Biochemist: A tyrosine on an exposed strand marks this site on our target, an orphan protein or perhaps one domain of it.

The target's sequence is MRTKFFLLAVALCWVGSLAAHQLKSGVTTILFNERTGNIEIMHRFVLHDAEHAVGELFNKKQADIHTDEETRALFAAYVLEAFALQTADGQPLTLESVGYQVEGRDFWVYQEVAMPTALNGLRVKQKALQELWTEQQNLVNIERDDQVQSLQFNAQDDWLSVSF

The starting 65-residue minibinder is MEIVEFRDEDDFATFYFIFEDDGTVDVIVIDDDDGDITLGHFNAGFPPPDVFDKTLFIYRRRKNK

Predicted complex (target, then binder):
């Protein structure tokens, strides 16, 4: 029993080290919420990356994501500028900022927009952190009618599309 | 500026809602077990889903008194 637990603990540490090495990622969820009538957008980024990004992007020598509200506000504003939605024919959707939050090891940014009356697709742009790190992978999950479509953005991608 | 404290016994956490005159809400959540601190800032008083529902409920009760 002790040997099995010890080996499991070592394996978990090994996996944790690999995950930390691979943490250049972000996840955005776009939810079509029929109950509210809104498209709801939730961005999740690694908190340490958010802090590092503010230091680099804004030349902020003492970027402290936990104690400095300016650091948090700067990152949230940066995400809002890096993300965009269009209709299938290229008309911009004007996204409203809902807010942002630090929770655990994550930085969350929230946006929303009223659903258009007819929407047969989306064009999505998610550029956050890719100018800093070429290995940054941004996953966008679009949830509508109990179905999920996913878009994976690398540094070479600009606009990617889904059809409904 | 109004500060409202809400104790969530089900989640063993204490919520502090700081309602600013400009319509924004700062939220501080302190978890009993881990001492972790959540720091939120919301433009229309819409915190994360779980905190949002509780924040909205408390806000509506204060508005209706």
């Amino acid at each position: 029993m002790r040997t099995k637990f010890f080996l499991l603990a070592v394996a978990l540490c090994w996996v944790g080290s690999l995950a930390a090495h691979q943490l250049k990622s972000g996840v955005t969820t776009i939810l079509f919420n029929e109950r509210t009538g809104n498209i709801e957008i939730m961005h999740r980024f690694v908190l340490h990356d958010a802090e590092h990004a503010v230091g680099e992007l804004f030349n902020k020598k003492q970027a402290d994501i936990h104690t400095d509200e300016e650091t948090r506000a700067l990152f949230a504003a940066y995400v809002l500028e890096a993300f965009a939605l269009q209709t299938a024919d290229g008309q911009p959707l004007t996204l409203e900022s809902v807010g942002y939050q630090v929770e655990g090891r994550d930085f969350w940014v929230y946006q929303e927009v009223a659903m258009p009356t007819a929407l047969n697709g989306l064009r999505v742009k998610q550029k956050a952190l890719q100018e800093l790190w070429t290995e940054q992978q941004n996953l966008v999950n679009i949830e509508r009618d109990d179905q999920v479509q996913s878009l994976q953005f690398n540094a070479q991608d600009d606009w990617l599309s889904v059809s409904f | 500026m109004e500060i409202v404290e809400f104790r969530d016994e089900d989640d063993f956490a204490t919520f502090y809602f700081i309602f600013e005159d400009d319509g924004t809400v700062d939220v501080i959540v302190i978890d009993d077990d881990d001492g972790d601190i959540t720091l939120g800032h919301f433009n229309a008083g819409f915190p994360p889903p779980d905190v949002f529902d509780k924040t909205l409920f408390i806000y509506r009760r204060r508005k209706n008194k």

How do they meet?

Structural biologist: Every structure and outcome here is computed, not measured. That tyrosine is the target's Tyr100, and the binder's fourth strand runs alongside it. Binder Leu39, His41 and Asn43 make backbone hydrogen bonds with target Val102, Tyr100 and Val98, respectively. Binder Phe42 and Phe46 also rest against Val98.

Biochemist: The first design changes isoleucine 58 to tyrosine in the binder's helix, where Ile58 has no lasting target contact. Should it go into affinity maturation?

Structural biologist: Yes, it seems to boost predicted binding greatly, and this becomes the parent, the design that further changes build on. Tyr58 lies against target Met42, Val98 and Tyr110, while binder Arg62 gains hydrogen bonds to target Gln101 and Tyr110. The ring probably reaches a largely hydrophobic patch that isoleucine cannot.

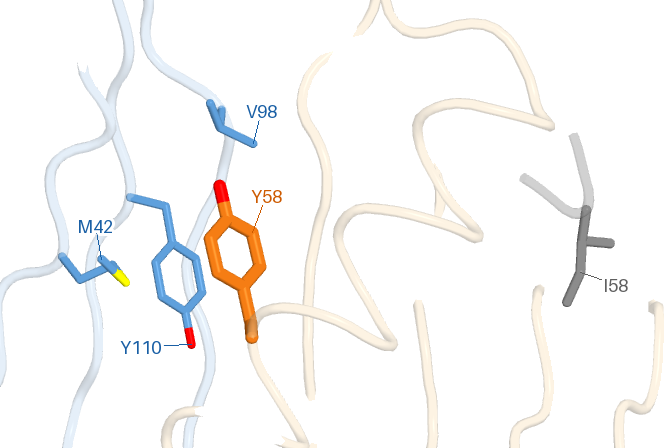
Isoleucine 58 to tyrosine, with the old side chain overlaid in gray, the new one orange, and target Met42, Val98 and Tyr110 blue. Throughout, dashed lines are the polar contacts of just the one model drawn; the discussion ignores those that don't recur across predictions.

Biochemist: Next come valine 29 to alanine, isoleucine 37 to leucine and arginine 62 to methionine. In the strands, Val29 has no steady partner and Ile37 grazes target Val102. Arg62, besides its hydrogen bonds, leans on target Trp108 and forms a salt bridge with Glu103. Stronger or weaker candidate?

Structural biologist: Weaker, the prediction suggests, so the parent stays. Ala29 and Leu37 add little contact, and Met62 touches target Gln101, Glu103 and Trp108 without arginine's polar bonds. Losing those may be the cost, though no change is isolated.

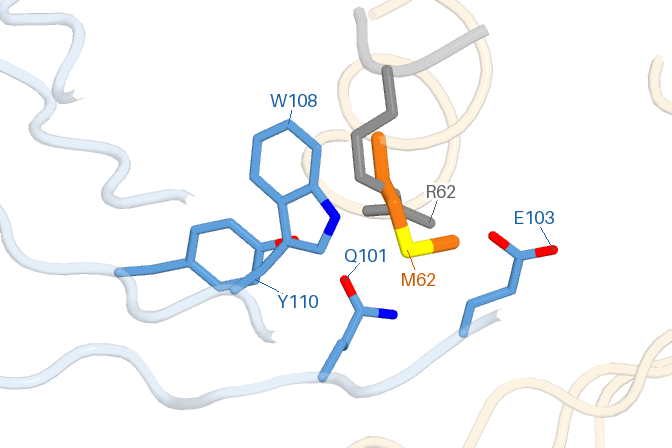
Arginine 62 to methionine, with target Gln101, Glu103, Trp108 and Tyr110.

Biochemist: Take histidine 41 to tryptophan, phenylalanine 46 to leucine and tyrosine 58 to lysine. His41 sits on target Tyr100, the loop's Phe46 on Glu96 and Val98, and Tyr58 on its hydrophobic patch. Is the modelled binder stickier?

Structural biologist: No, far less sticky by prediction. No reliable bound arrangement emerges, so contacts cannot tell us which change is responsible.

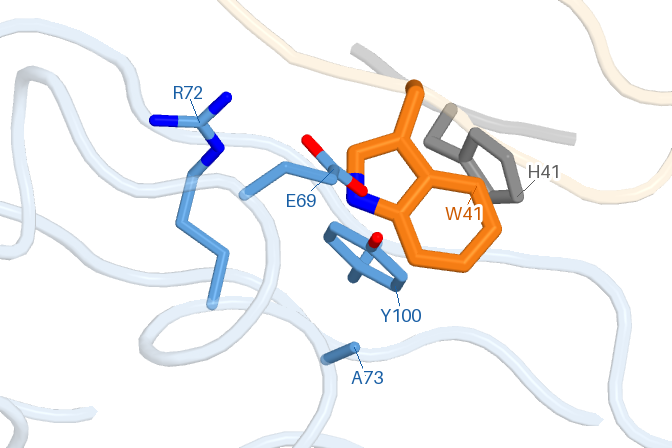
Histidine 41 to tryptophan, overlaid on the parent's pose, with target Glu69, Arg72 and Tyr100.

Biochemist: His41 meets target Tyr100 through both backbone bonding and packing. Does histidine 41 to phenylalanine alone reduce predicted affinity?

Structural biologist: Yes, computed affinity falls sharply, so histidine stays. Phe41 keeps both interactions, which leaves the drop unexplained.

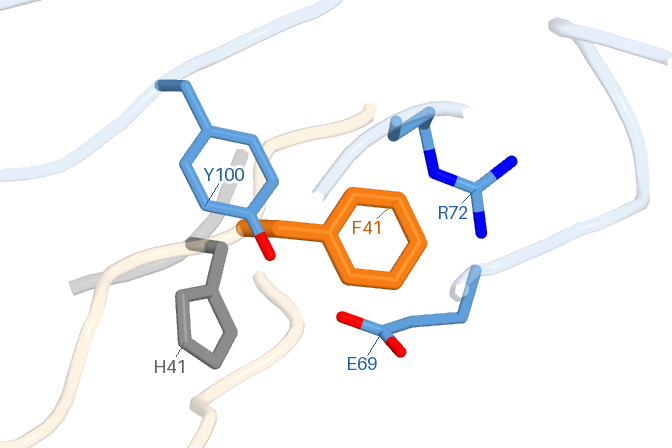
Histidine 41 to phenylalanine, near target Glu69, Arg72 and Tyr100.

Biochemist: Now tyrosine 58 to lysine by itself, replacing the ring on target Met42, Val98 and Tyr110. Does that weaken or strengthen the modelled association?

Structural biologist: It weakens it greatly in the prediction. Lys58 finds no steady partner and the binder shifts, its Lys54 losing a salt bridge to target Glu112 and its Phe57 leaving target Leu31. A flexible, charged chain probably suits this patch poorly, which could also account for the preceding triple change.

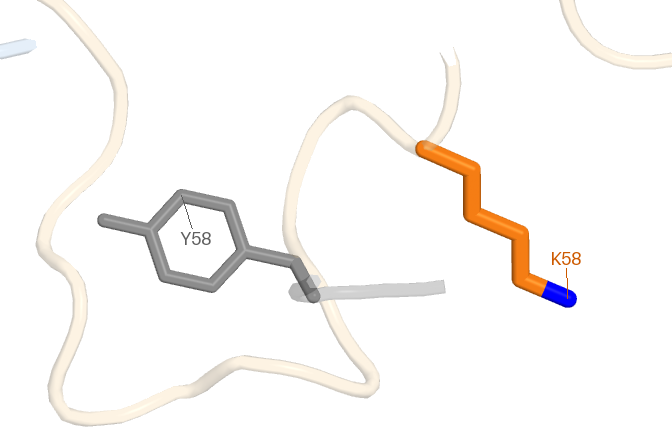
Tyrosine 58 to lysine, with the old binder laid onto the new pose.

Biochemist: Consider asparagine 43 to lysine, phenylalanine 57 to leucine and arginine 62 to leucine. The loop's Asn43 hydrogen-bonds to target Ser97 and Val98, the helix's Phe57 covers target Leu31 and Met42, and Arg62 bonds to target Gln101, Glu103 and Tyr110. Should these go forward?

Structural biologist: No, they seem to undermine predicted binding severely, and the binder cannot be placed with confidence. Removing polar bonds and an aromatic ring together may be too much, but their shares are unknown.

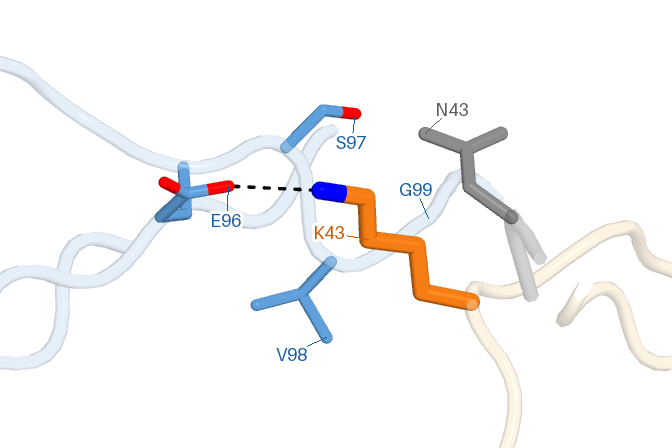
Asparagine 43 to lysine, beside target Glu96, Ser97 and Val98.

Biochemist: Gly40, in the pairing strand, only brushes target Tyr100 and Gln101. Would glycine 40 to phenylalanine give a stronger or weaker candidate?

Structural biologist: Stronger, it seems from the prediction, and it becomes the parent. Phe40 settles against target Gln101 and Tyr110, probably filling space that glycine leaves empty. Binder Leu39 also reaches target Arg72, although binder Arg62 loses its bond to Gln101.

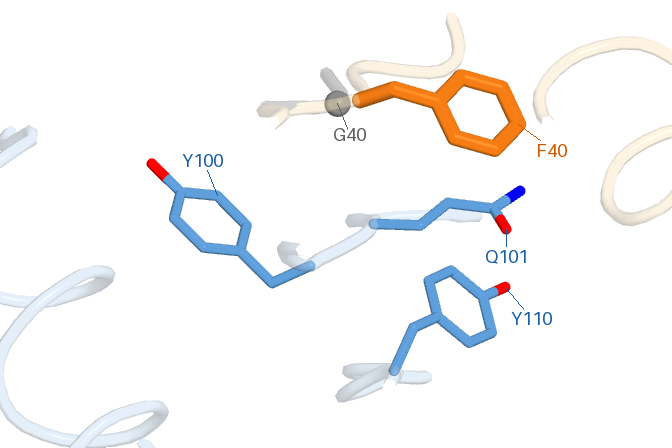
Glycine 40 to phenylalanine, with target Tyr100, Gln101 and Tyr110.

Biochemist: Further along that strand, Phe42 rests on target Val98. Is phenylalanine 42 to methionine expected to make the binder stickier?

Structural biologist: No, it is modelled as less sticky, so Phe42 stays. The methionine still touches Val98, but binder Leu39 loses target Arg72 and binder Lys54 loses Val98. The rigid ring may help hold its surroundings in position.

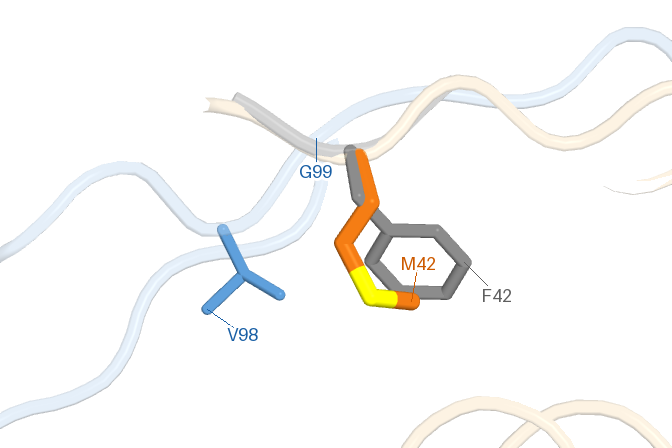
Phenylalanine 42 to methionine, beside target Val98 and Gly99.

Biochemist: Arg62 now leans on target Trp108 and hydrogen-bonds to Tyr110. Does arginine 62 to glutamine reduce computed affinity?

Structural biologist: No, predicted affinity increases, making this the parent. Gln62 keeps both contacts and adds a hydrogen bond to target Gln101, though binder Tyr58 slips off target Val98. A shorter side chain whose amide both donates and accepts hydrogen bonds probably fits these polar partners better.

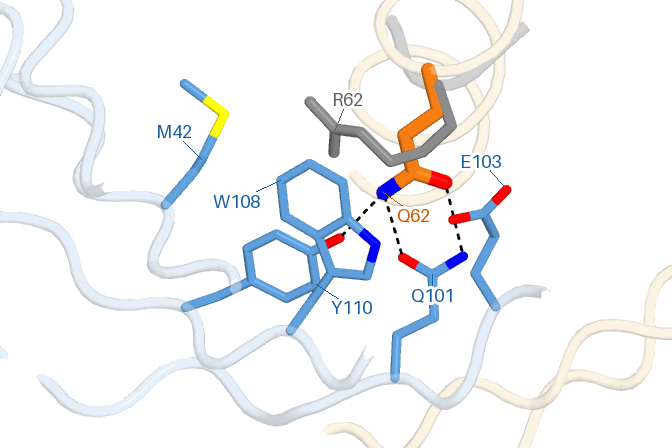
Arginine 62 to glutamine, among target Gln101, Trp108 and Tyr110.

Biochemist: Another design combines aspartate 11 to leucine in a loop, phenylalanine 12 to serine in the second strand, and lysine 65 to arginine at the tail. None of the old residues steadily touches the target. Does the modelled association weaken or strengthen?

Structural biologist: It is predicted to strengthen, and all three changes enter the parent. Arg65 forms salt bridges with target Glu103 and Asp106, while Leu11 and Ser12 make no lasting contact. Arginine's broad charged group plausibly spans the two acids, but indirect help from the other changes remains possible.

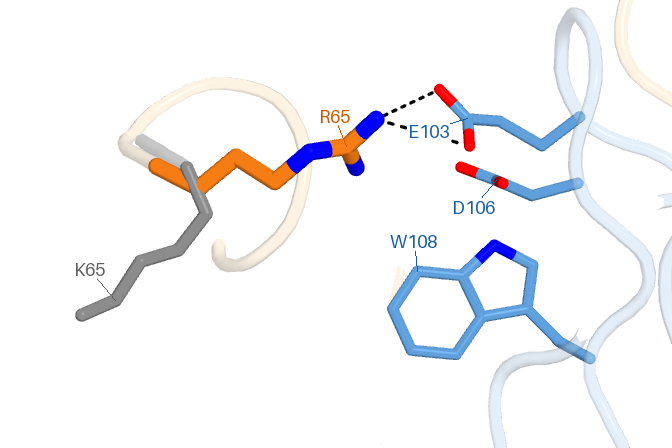
Lysine 65 to arginine, with target Glu103, Asp106 and Trp108.

Biochemist: Phe46 lies across target Glu96, Ser97 and Val98. Should phenylalanine 46 to leucine go into affinity maturation?

Structural biologist: It is optional, as predicted binding seems unaffected, and the parent stays. Leu46 merely grazes Val98, so the ring's wider contact probably contributes little.

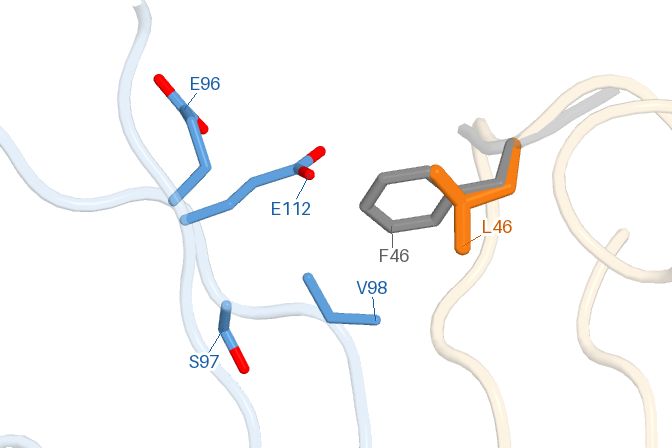
Phenylalanine 46 to leucine, near target Glu96, Ser97 and Val98.

Biochemist: Leu39 pairs its backbone with target Val102. Would leucine 39 to glutamine make a stronger or weaker candidate?

Structural biologist: Neither; the prediction is about equivalent, and leucine remains. Gln39 makes the same hydrogen bond, which needs no particular side chain.

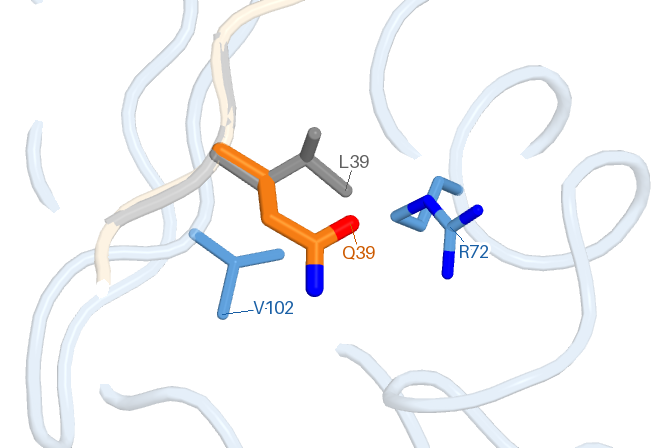
Leucine 39 to glutamine, with target Arg72 and Val102.

Biochemist: His41 still pairs with target Tyr100 and rests against it. Does histidine 41 to tryptophan, alone this time, make the modelled binder stickier?

Structural biologist: No, about equally sticky by prediction, so it is not kept. Trp41 retains those interactions and also touches target Arg72, Gln101 and Val102. More contact need not mean a better design.

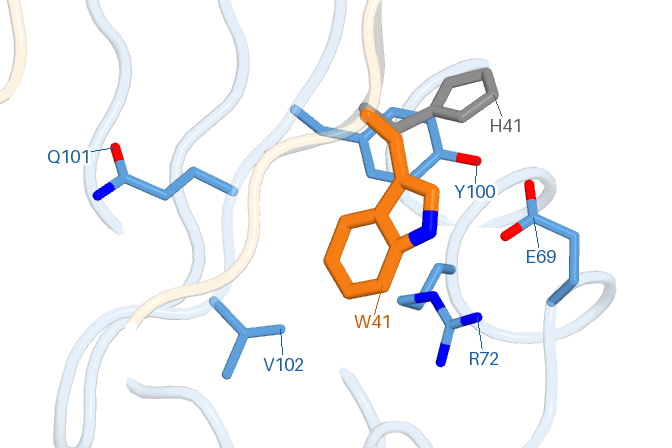
Histidine 41 to tryptophan, among target Arg72, Tyr100, Gln101 and Val102.

Biochemist: Leucine 39 to alanine trims the residue paired with target Val102 to a methyl side chain. Does it reduce expected affinity?

Structural biologist: No, computed affinity seems steady, and the parent is unchanged. The backbone bond survives, although binder Phe46 loses touch with target Glu96. As with glutamine, the backbone appears to be what matters here.

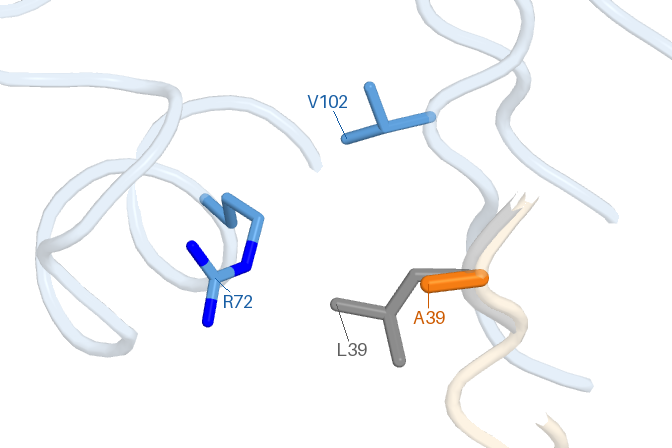
Leucine 39 to alanine, beside target Arg72 and Val102.

Biochemist: Histidine 41 to valine replaces the ring lying on target Tyr100. Does that weaken or strengthen the predicted association?

Structural biologist: It does neither in the prediction, and histidine stays. Valine, which suits strands, keeps the backbone bond and the packing. With both valine and tryptophan tolerated here, size alone cannot explain phenylalanine's result on an earlier parent.

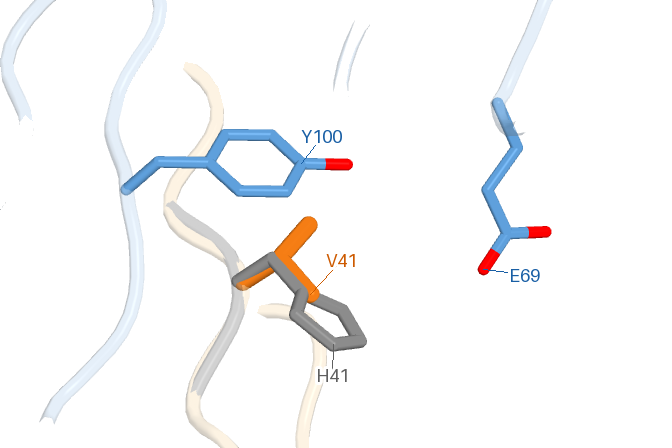
Histidine 41 to valine, with target Glu69 and Tyr100.

Biochemist: Now threonine 38 to isoleucine, phenylalanine 40 to arginine and asparagine 43 to leucine. The strand's Thr38 hydrogen-bonds to target Gln101 and the Val102 backbone, and touches Glu103. Phe40 covers target Gln101 and Tyr110, and Asn43 bonds to target Ser97 and Val98. Should these go forward?

Structural biologist: No, predicted binding suffers badly, with no dependable pose to inspect. Isoleucine and leucine cannot make side-chain hydrogen bonds, and arginine puts a charge where a ring sits. Any of these might unsettle the strand pairing.

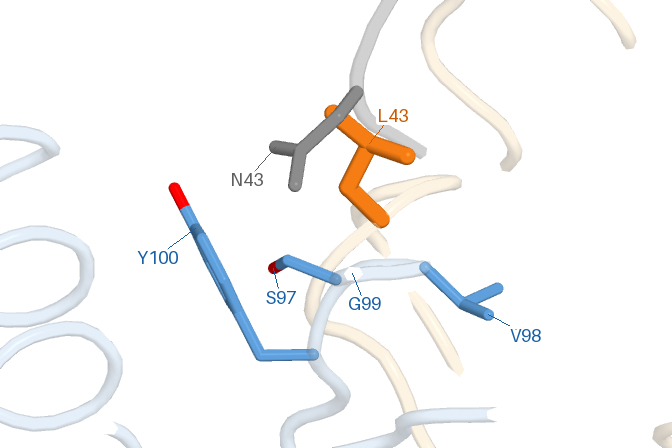
Asparagine 43 to leucine, overlaid on the parent's pose, with target Ser97, Val98 and Tyr100.

Biochemist: On the helix, Phe57 contacts target Leu31, Glu40 and Met42. Is phenylalanine 57 to tryptophan a stronger or weaker candidate?

Structural biologist: Neither; it is modelled as roughly equivalent, so the parent stands. Trp57 touches the same residues, suggesting that phenylalanine already covers the useful surface.

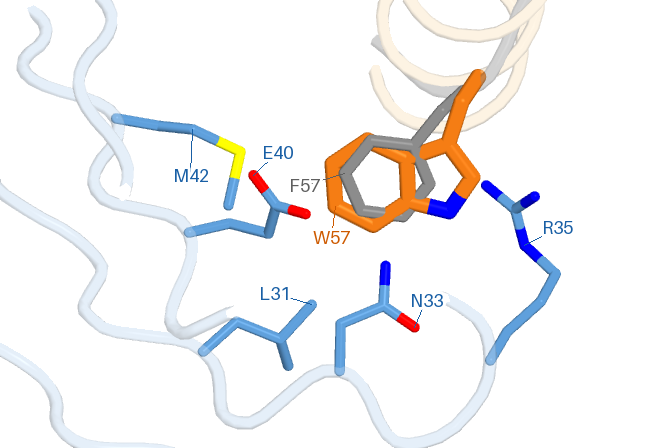
Phenylalanine 57 to tryptophan, near target Leu31, Glu40 and Met42.

Biochemist: Take threonine 38 to aspartate, phenylalanine 40 to tyrosine and phenylalanine 46 to glycine. On the target, Thr38 bonds to Gln101 and Val102, Phe40 meets Gln101 and Tyr110, and Phe46 spans Glu96 to Val98. Is this expected to be stickier?

Structural biologist: No, it is predicted to be less sticky and is set aside. Asp38 loses threonine's bonds and sits against target Glu103, where like charges may repel. Tyr40 hydrogen-bonds to Gln101 but leaves Tyr110, and Gly46 has no steady contact. Binder Asp53 also loses its salt bridge to target Arg35, and binder Phe57 leaves target Met42. No single change can take the blame.

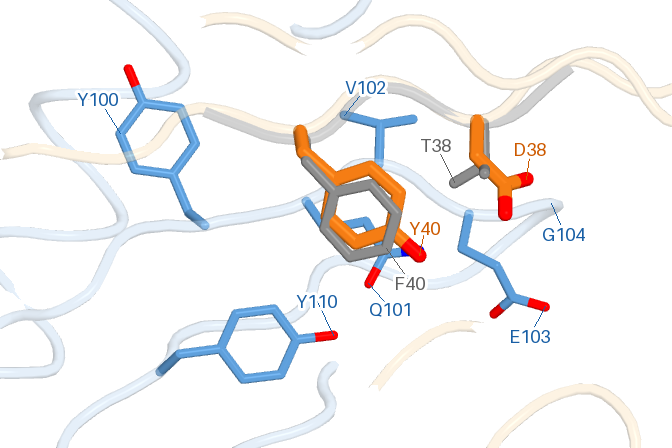
Threonine 38 to aspartate and phenylalanine 40 to tyrosine, with target Gln101, Val102, Glu103 and Tyr110.

Biochemist: What about tyrosine 58 to phenylalanine, glutamine 62 to isoleucine and arginine 65 to lysine? On the target, Tyr58 covers Met42 and Tyr110, Gln62 bonds to Gln101 and Tyr110, and Arg65 bridges Glu103 and Asp106. Do they reduce modelled affinity?

Structural biologist: Yes, predicted affinity drops steeply. Phe58 keeps its partners, but Ile62 only rests on target Glu103 and Trp108, and Lys65 holds nothing steadily. Binder Thr38 loses its hydrogen bonds too, and binder Phe57 leaves target Met42. The missing polar interactions are the likeliest cause, though the changes are not separated.

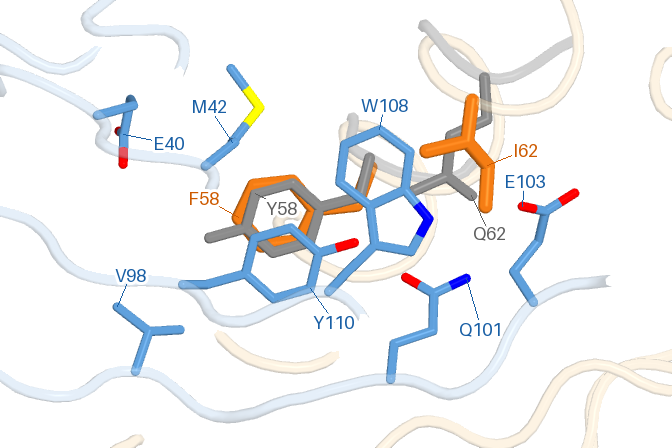
Glutamine 62 to isoleucine and tyrosine 58 to phenylalanine, with target Met42, Gln101, Trp108 and Tyr110.

Biochemist: Which design ranks best overall?

Structural biologist: The one carrying Leu11, Ser12, Phe40, Tyr58, Gln62 and Arg65. It ranks far above the start, with a confidently predicted interface.

Its sequence is MEIVEFRDEDLSATFYFIFEDDGTVDVIVIDDDDGDITLFHFNAGFPPPDVFDKTLFYYRRQKNR

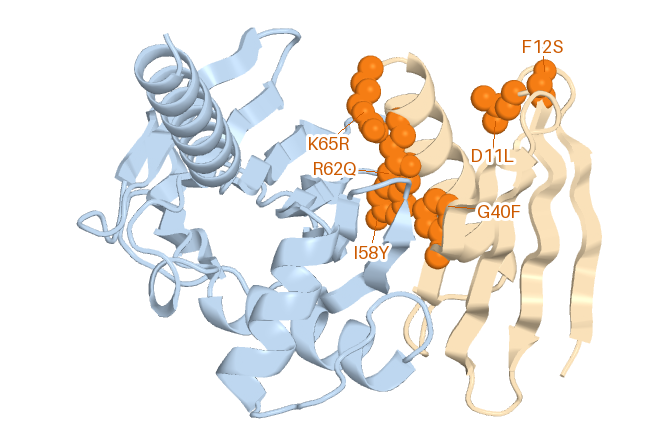
The whole final complex, with the target pale blue, the binder pale orange and side chains that differ from the start as orange spheres.

Biochemist: So what does this target want from a binder?

Structural biologist: The predictions favor a strand paired with target Val98, Tyr100 and Val102, flanked by hydrogen-bonding side chains like binder Thr38 and Asn43. They favor aromatic rings at binder positions 40, 42 and 58, covering target Gln101, Tyr110, Val98 and Met42. Glutamine at 62 suits target Gln101 and Tyr110, and arginine at 65 suits the acidic Glu103 and Asp106. The evidence for 38, 43 and 65 comes only from combined changes.

Binder position 39 is permissive, 46 accepts leucine and 57 accepts tryptophan. Position 41 accepts valine or tryptophan, though phenylalanine fares badly on an earlier parent. The predictions argue against lysine at 58 and methionine at 42 and, less certainly, against an acid beside target Glu103 or hydrophobic replacements for the hydrogen-bonding residues at 38, 43 and 62.